The target is the sulfurtransferase complex subunit TusB from Gammaproteobacteria.

Target sequence: MSTLHIINQSPFGSTSLEQCLSVCLDGDSILFTQDGVLVLQNQAALAALKVDYYVLTEDAQARGLEQALSKSEAKAAGYDDFVMLVCSHKNSVTWS

Starting nanobody, numbered sequentially rather than by an antibody scheme: QVQLQESGGGLVQPGGSLRLSCAASGDGFEYMVVGWYRQAPGHQRELVAVKPLSGSTKYTESVKGRFTISRDNARKMVYLQMNSLKPEDTAVYYCNALWIYYDDYLVEITFYWGQGTQVTVSS

Predicted structure:
């Protein structure tokens, strides 16, 4: 476990995810927060991911994406899970 | 901003107990997640226990039922009660405070670390 990458920008208006994936290493994880949870509406981007990834449940709910999350392959993460992800990785990087 | 200082480490026989203490100074301790990490020689630092502001306390599997984290906000202290100690628990133990700032636009994560206290479990 090495780096937790936090993506808080929409894939529809930012290249943050593409930039993040260019430097991801084995053992890294991605957590989508805020507008980053809009990745749930881009199934091609999700299908291309080869690292563990999570979506913050509260941000998905705030954007009406709870059902999209439940039907996706993404792991749902509440605030307690967010704390555990931060604590279980050596570093955190926010792509904003 | 907090500064953290551990104490209570030492040499103990297998099966013994130790209580680690961590004194915090500075501002904001009560708004931070607290935890204990450990690092054995030649290994990466690993999480031992974390106590969130709300929600359940979590422990790494190897210490469940043996270790207990607690905190005293009035005294700005974090504790780790370590029972039934084993040789594999030998490590430098670090107190940790985690501040997460989270709003609609920004996520900031800051760890504050102590200097560490050595725990040695040896027969």
């Amino acid at each position: 476990m090495s780096t937790l990458h936090i993506i808080n920008q929409s894939p529809f208006g930012s290249t943050s995810l593409e930039q993040c994936l260019s430097v991801c290493l084995d053992g890294d994880s991605i957590l989508f927060t805020q507008d980053g949870v809009l990745v749930l509406q881009n199934q091609a981007a999700l299908a291309a991911l080869k690292v563990d990834y999570y979506v913050l449940t509260e941000d998905a709910q705030a954007r009406g994406l709870e059902q999209a999350l439940s039907k996706s392959e993404a792991k749902a993460a509440g605030y307690d899970d967010f704390v555990m992800l931060v604590c279980s990785h050596k570093n955190s990087v926010t792509w904003s | 901003q907090v500064q953290l200082q551990e104490s209570g480490g030492g040499l103990v026989q297998p099966g013994g107990s130790l209580r680690l203490s961590c004194a915090a100074s500075g501002d904001g301790f009560e708004y931070m997640v607290v935890g204990w990490y450990r690092q054995a020689p030649g290994h990466q630092r690993e999480l031992v226990a974390v106590k969130p502001l709300s929600g359940s306390t979590k422990y790494t599997e190897s210490v469940k039922g043996r270790f207990t984290i607690s905190r005293d906000n009035a005294r700005k202290m974090v504790y780790l009660q370590m029972n039934s100690l084993k040789p594999e628990d030998t490590a430098v133990y670090y107190c940790n405070a985690l501040w997460i700032y989270y709003d609609d636009y920004l996520v900031e994560i800051t760890f504050y670390w102590g200097q560490g206290t050595q725990v040695t479990v040896s027969s």

All structures and binding changes here were computed, not measured.

## Mutant 1

All told, the K58E, I100W, L106T variant was predicted to bind about as well as the start. In CDR3, Trp100 kept isoleucine's contacts with the target's Phe82 and Val83 and also reached Tyr79. Glu58, in CDR2, still lay against the target's Met84, and position 106 stayed peripheral. The extra contact brought no net gain, so the start remained the running best.

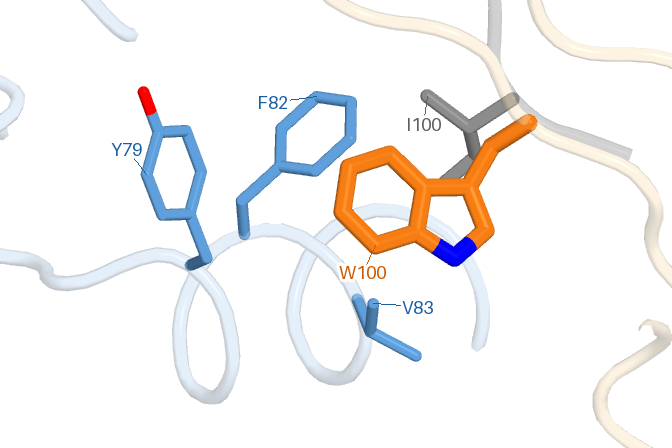
I100W beside the target's Tyr79, Phe82 and Val83, with the old side chain gray, the new one orange and target residues blue. The close-ups each come from a single predicted structure, whose polar contacts are dashed; a bond that most other predictions lack is treated as absent in the text.

## Mutant 2

The short version for G55Q, Y102F and F111L: likely far worse binding. The complex could not be modelled reliably. Phe102 lacked the hydroxyl that presumably made tyrosine's hydrogen bond to the target's Asp59, though shrinking Phe111 beside target Val86 or enlarging Gly55 near target Asp80 may also have hurt.

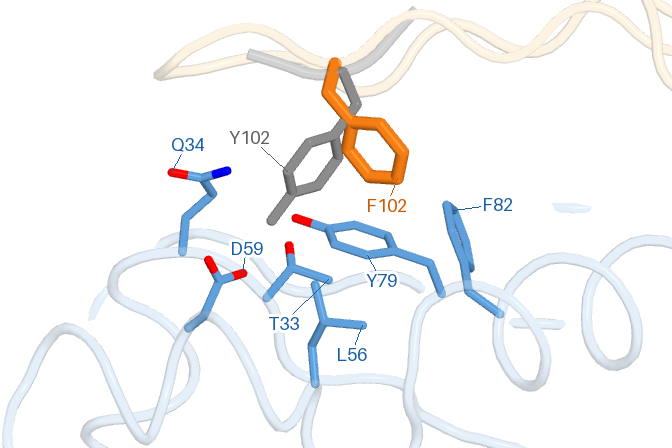
Y102F near the target's Gln34, Leu56 and Asp59.

## Mutant 3

Predicted affinity after L98M, L106F and I109M fell sharply, and the binder's placement became uncertain. Leu98 and Ile109 had both rested on the target's Val86, with Ile109 also meeting Phe82. Flexible methionines may have fitted this hydrophobic patch less snugly than branched side chains.

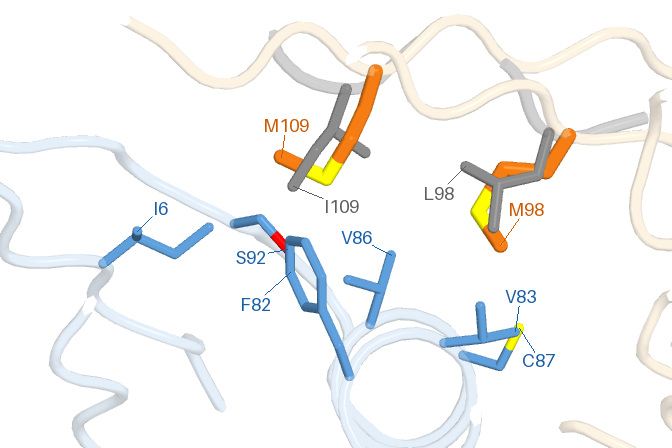
I109M and L98M around the target's Phe82 and Val86.

## Mutant 4

With P52F, L106Y and V107I, the modelled complex seemed more tightly bound. Pro52 in CDR2 had made no steady contact, whereas Phe52 covered the target's helical Asp80, Val83 and Met84. Ile107 settled against target Thr33 and Gln34, which valine had only grazed, while Tyr106 stayed marginal. Burying more nonpolar surface plausibly helped, and all three mutations entered the running best.

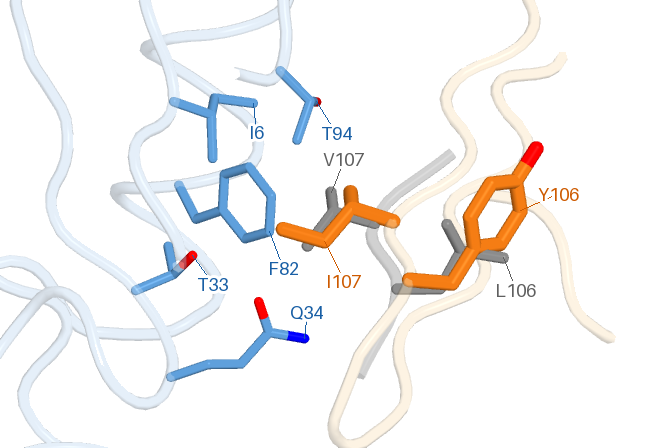
V107I and L106Y near the target's Thr33 and Gln34.

## Mutant 5

The sequence containing F52L, L98K and Y102W was predicted to bind more loosely. Leu52 no longer reached the target's Met84, and Lys98 traded target Val86 for Cys87, bringing a charge to a nonpolar surface. Trp102 gained target Tyr79 but lost Gln34 and the hydrogen bond to Asp59. Any of these could explain the decline.

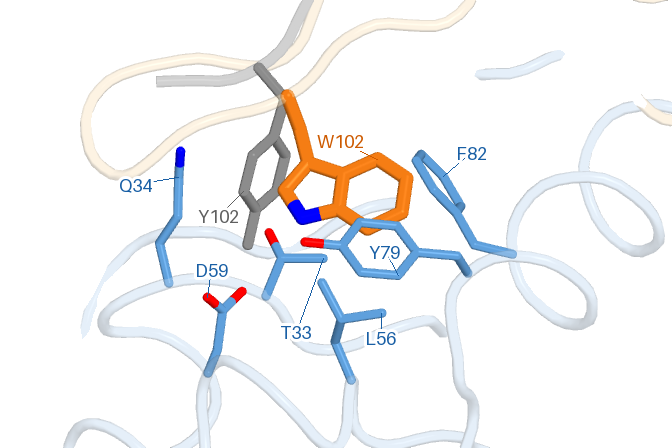
Y102W among the target's Gln34, Leu56, Asp59, Tyr79 and Phe82.

## Mutant 6

The computed call for Y101L, D104P and Y105G: binding went up. Tyr105 had only brushed the target's Asn8 and Gln34, but Gly105 hydrogen-bonded to Gln34 through its backbone. Leu101 and Pro104, like their predecessors, made little or no contact. Proline's rigidity and glycine's freedom may together have shaped a better CDR3 turn. All three were carried forward.

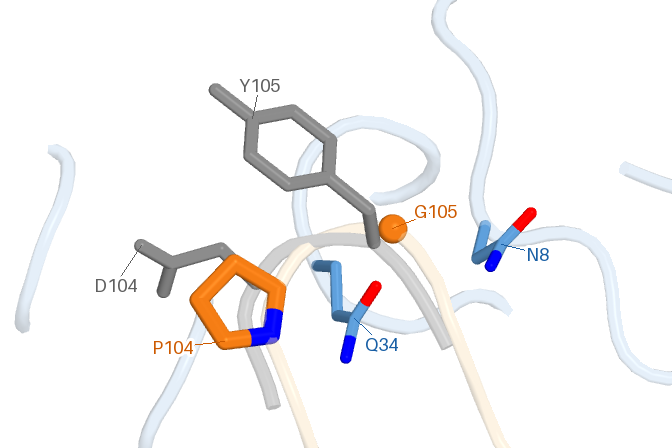
Y105G and D104P near the target's Asn8 and Gln34.

## Mutant 7

All told, the V33T, S54A, P104G variant was expected to bind far more weakly. Thr33 in CDR1 still met the target's Val83, now with a more polar side chain. Ala54 could not make serine's hydrogen bond to target Asp80. The binder's Asp103 also lost its backbone bond to target Gln34, perhaps because Gly104 loosened the loop.

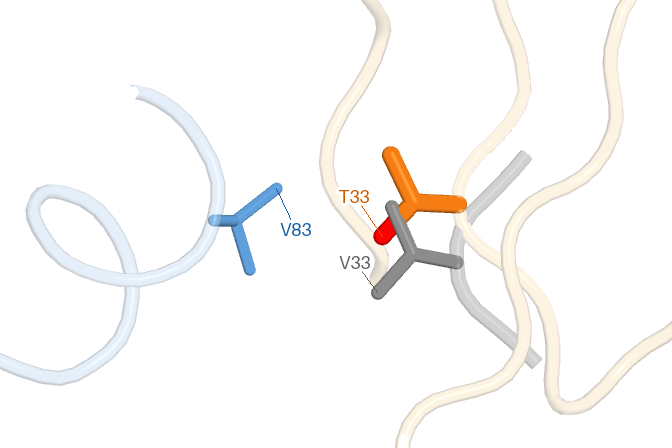
V33T beside the target's Val83.

## Mutant 8

The short version for F52Y, L98T and P104G: likely much worse binding. No dependable binding mode emerged, so explanations are tentative. The mutations added a hydroxyl to the ring covering the target's Val83 and Met84, shortened the side chain facing target Val86, and removed proline's restraint on CDR3.

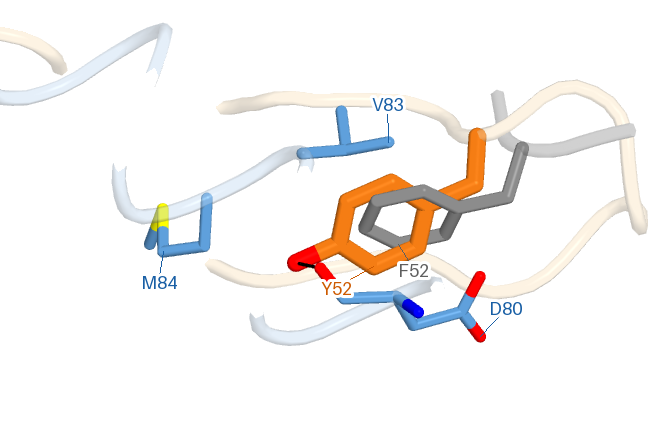
F52Y near the target's Asp80, Val83 and Met84.

## Mutant 9

Computed affinity after F52W, D103E and F111W was greatly reduced. Trp52 kept phenylalanine's contacts and hydrogen-bonded to the target's Asp80, while the binder's Ser54 lost its own bond there. Glu103 preserved the backbone bond to target Gln34, and Trp111 extended from target Val86 to Cys87. The contacts hardly explain so large a drop.

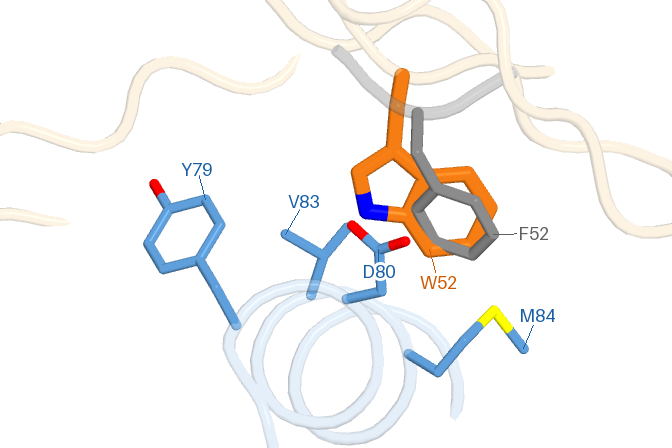
F52W against the target's Asp80, Val83 and Met84.

## Mutant 10

With Y106I, I107L and F111E, the predicted complex seemed far more loosely bound. Ile106 gained a backbone hydrogen bond to the target's Gln34. Leu107 moved from there to target Ile6, Thr33 and Phe82, with a backbone bond to Thr94. Glu111, however, lost target Val86. A charge beside that nonpolar patch, or a rearranged loop, may have outweighed the gains.

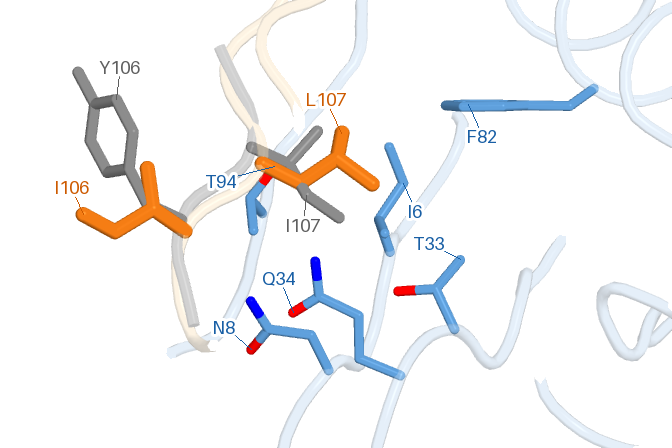
I107L and Y106I near the target's Ile6, Thr33, Gln34, Phe82 and Thr94.

## Mutant 11

The sequence containing L98V, Y102H and Y106S bound much more loosely in the prediction. The shorter Val98 only skimmed the target's Val86, and His102 kept the hydrogen bond to target Asp59 but lost Phe82. The backbone bond to target Gln34 passed from Gly105 to Ser106. Thinner hydrophobic packing was a plausible cause.

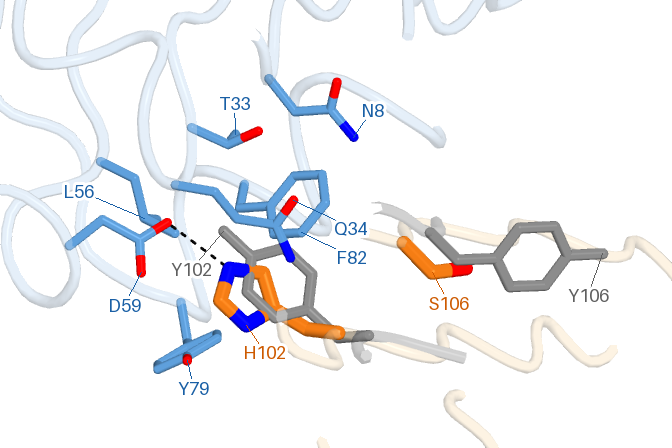
Y102H and Y106S near the target's Gln34, Leu56, Asp59 and Phe82.

## Mutant 12

The predicted call for D103G and I107T: binding went far down. Gly103 retained the backbone bond to the target's Gln34, but the smaller, polar Thr107 no longer packed there, and Gly105 lost its bond. Extra flexibility and reduced packing may both have unsettled the loop.

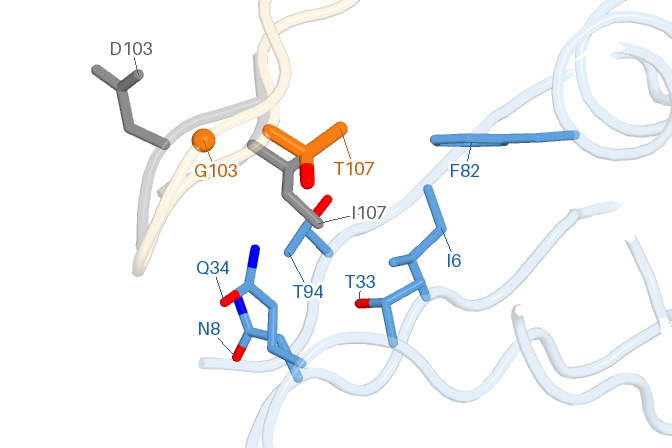
I107T and D103G near the target's Thr33, Gln34 and Phe82.

## Mutant 13

All told, the I100T, I107E, I109N variant was predicted to bind far more weakly, and its position on the target was unresolved. These isoleucines had contacted the target's Phe82, Gln34 and Val86, respectively. Polar replacements would probably pay to shed water against this largely hydrophobic surface.

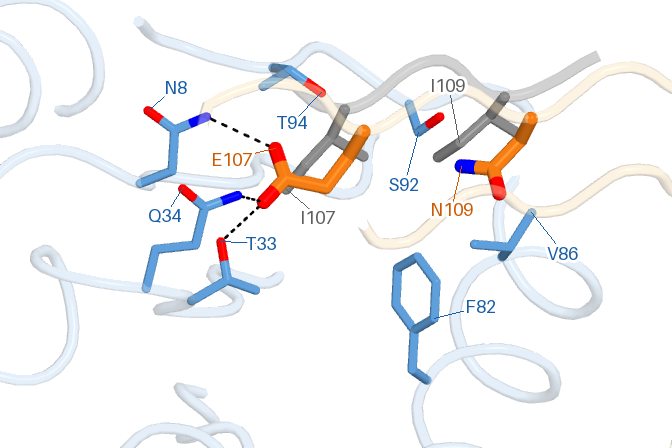
I107E and I109N near the target's Gln34, Phe82 and Val86.

## Mutant 14

The short version for I100V, G105S and I109W: likely far poorer binding. Val100 added the target's Tyr79, Ser105 kept the backbone bond to Gln34, and Trp109 spread onto target Ile6 and Phe82. Meanwhile, the binder's Leu98 lost target Val86, and Tyr102 lost Gln34 and Phe82. The bulky tryptophan may have displaced its neighbours.

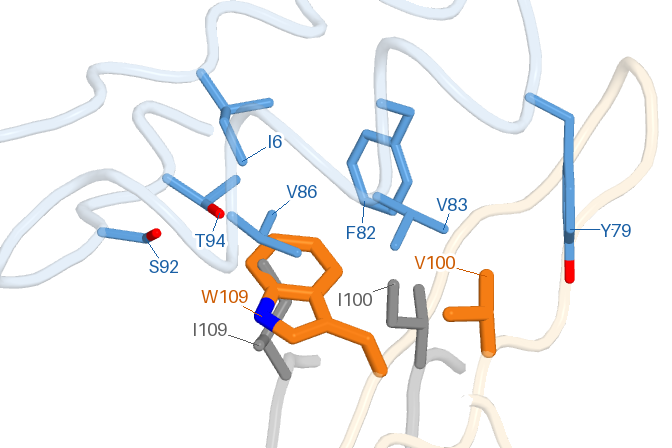
I109W and I100V near the target's Ile6, Tyr79, Phe82 and Val86.

## Mutant 15

Expected affinity after F52G and G105K dropped steeply. Gly52 gave up all of the ring's packing against the target's Asp80, Val83 and Met84, and Lys105 lost the backbone bond to target Gln34. Contacts in both CDR2 and CDR3 went at once, so either loss could have dominated.

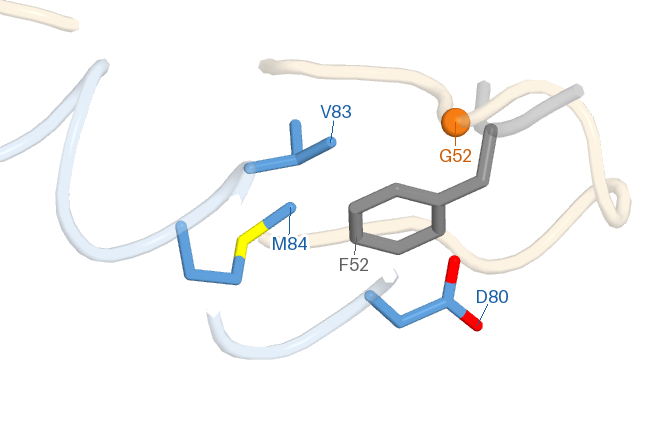
F52G opposite the target's Asp80, Val83 and Met84.

## Mutant 16

With I100L and G105H, the modelled complex seemed much more loosely bound. Leu100 kept the target's Phe82 and added Val83, but His105 lost the backbone bond to target Gln34. Although Tyr102 gained a bond to that residue's backbone, the turn may have accommodated histidine poorly.

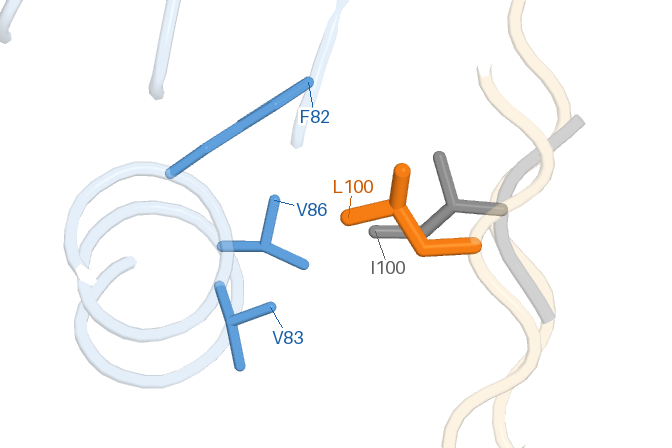
I100L beside the target's Phe82 and Val83.

## Mutant 17

The sequence containing K58E and F111H was predicted to bind more tightly, and became the running best. Glu58 lay against the target's Met84 as lysine had, His111 touched target Val86 more lightly than phenylalanine, and framework Leu47 regained target Cys87. These contacts do not clearly explain the gain. K58E had also appeared in the neutral mutant 1, but neither mutation was tested alone.

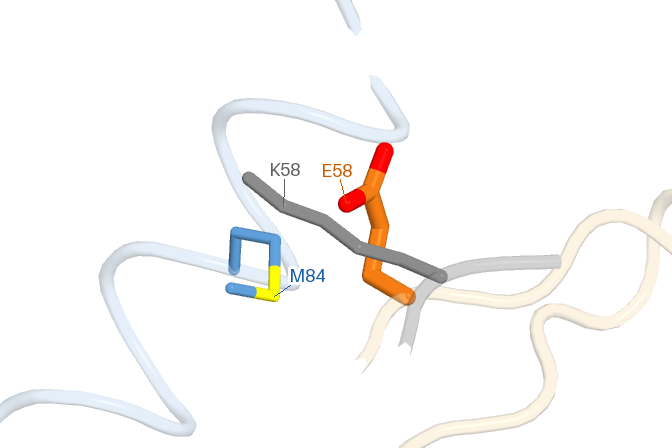
K58E beside the target's Met84.

## Mutant 18

The computed call for V50R, F52V and G105Q: binding went sharply down. The model found no trustworthy arrangement. Arg50 introduced a long, charged side chain near the target's Met84 and Cys87, Val52 removed the neighbouring ring, and Gln105 replaced the glycine bonded to target Gln34. Each was a plausible liability.

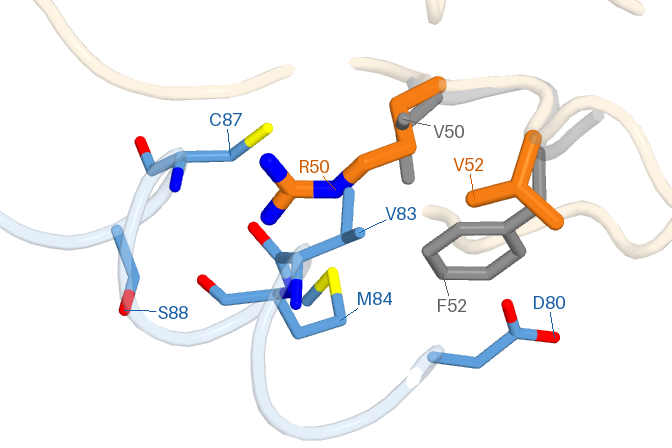
F52V and V50R near the target's Val83, Met84 and Cys87, with the variant laid onto the earlier design's pose.

## What the predictions favor

Mutant 17 was the best design overall, with a confidently modelled interface and far better predicted binding than the start. It carried P52F, K58E, Y101L, D104P, Y105G, L106Y, V107I and F111H.

Final sequence: QVQLQESGGGLVQPGGSLRLSCAASGDGFEYMVVGWYRQAPGHQRELVAVKFLSGSTEYTESVKGRFTISRDNARKMVYLQMNSLKPEDTAVYYCNALWILYDPGYIEITHYWGQGTQVTVSS

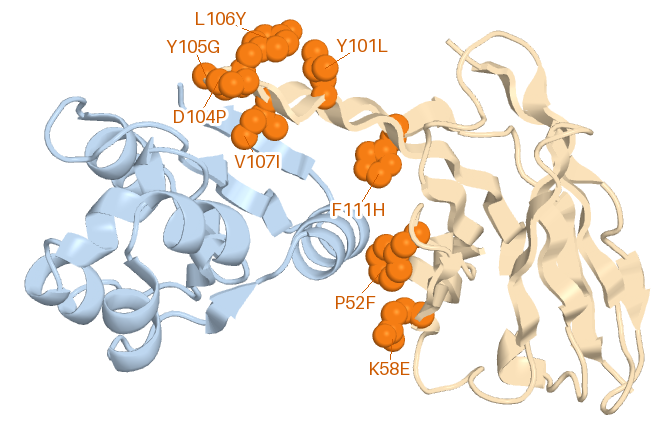
The final complex, with the target pale blue, the binder pale orange and side chains that differ from the start as orange spheres.

The predictions favor hydrophobic coverage of the target's helical face from Tyr79 to Cys87. On the binder, that means phenylalanine at 52 and branched aliphatic side chains at Val33, Leu47, Leu98, Ile100 and Ile109. Hydrogen bonds complement this packing: binder Tyr37 to the backbone of target Cys87, Ser54 to target Asp80, and Tyr102 to target Asp59, with its ring also meeting target Leu56, Tyr79 and Phe82.

Around the target's Gln34, they favor a CDR3 turn with Pro104 and Gly105, backbone hydrogen bonds from positions 103 and 105, and Ile107 alongside. Glu58 and His111 show that some interface positions can be polar.

Because mutations always came in groups, the warnings are provisional. The predictions argue against replacing Phe52, Tyr102 or Gly105, putting polar residues in the aliphatic cluster, adding glycines at 103 or 104, and choosing bulkier side chains simply because they touch more of the target.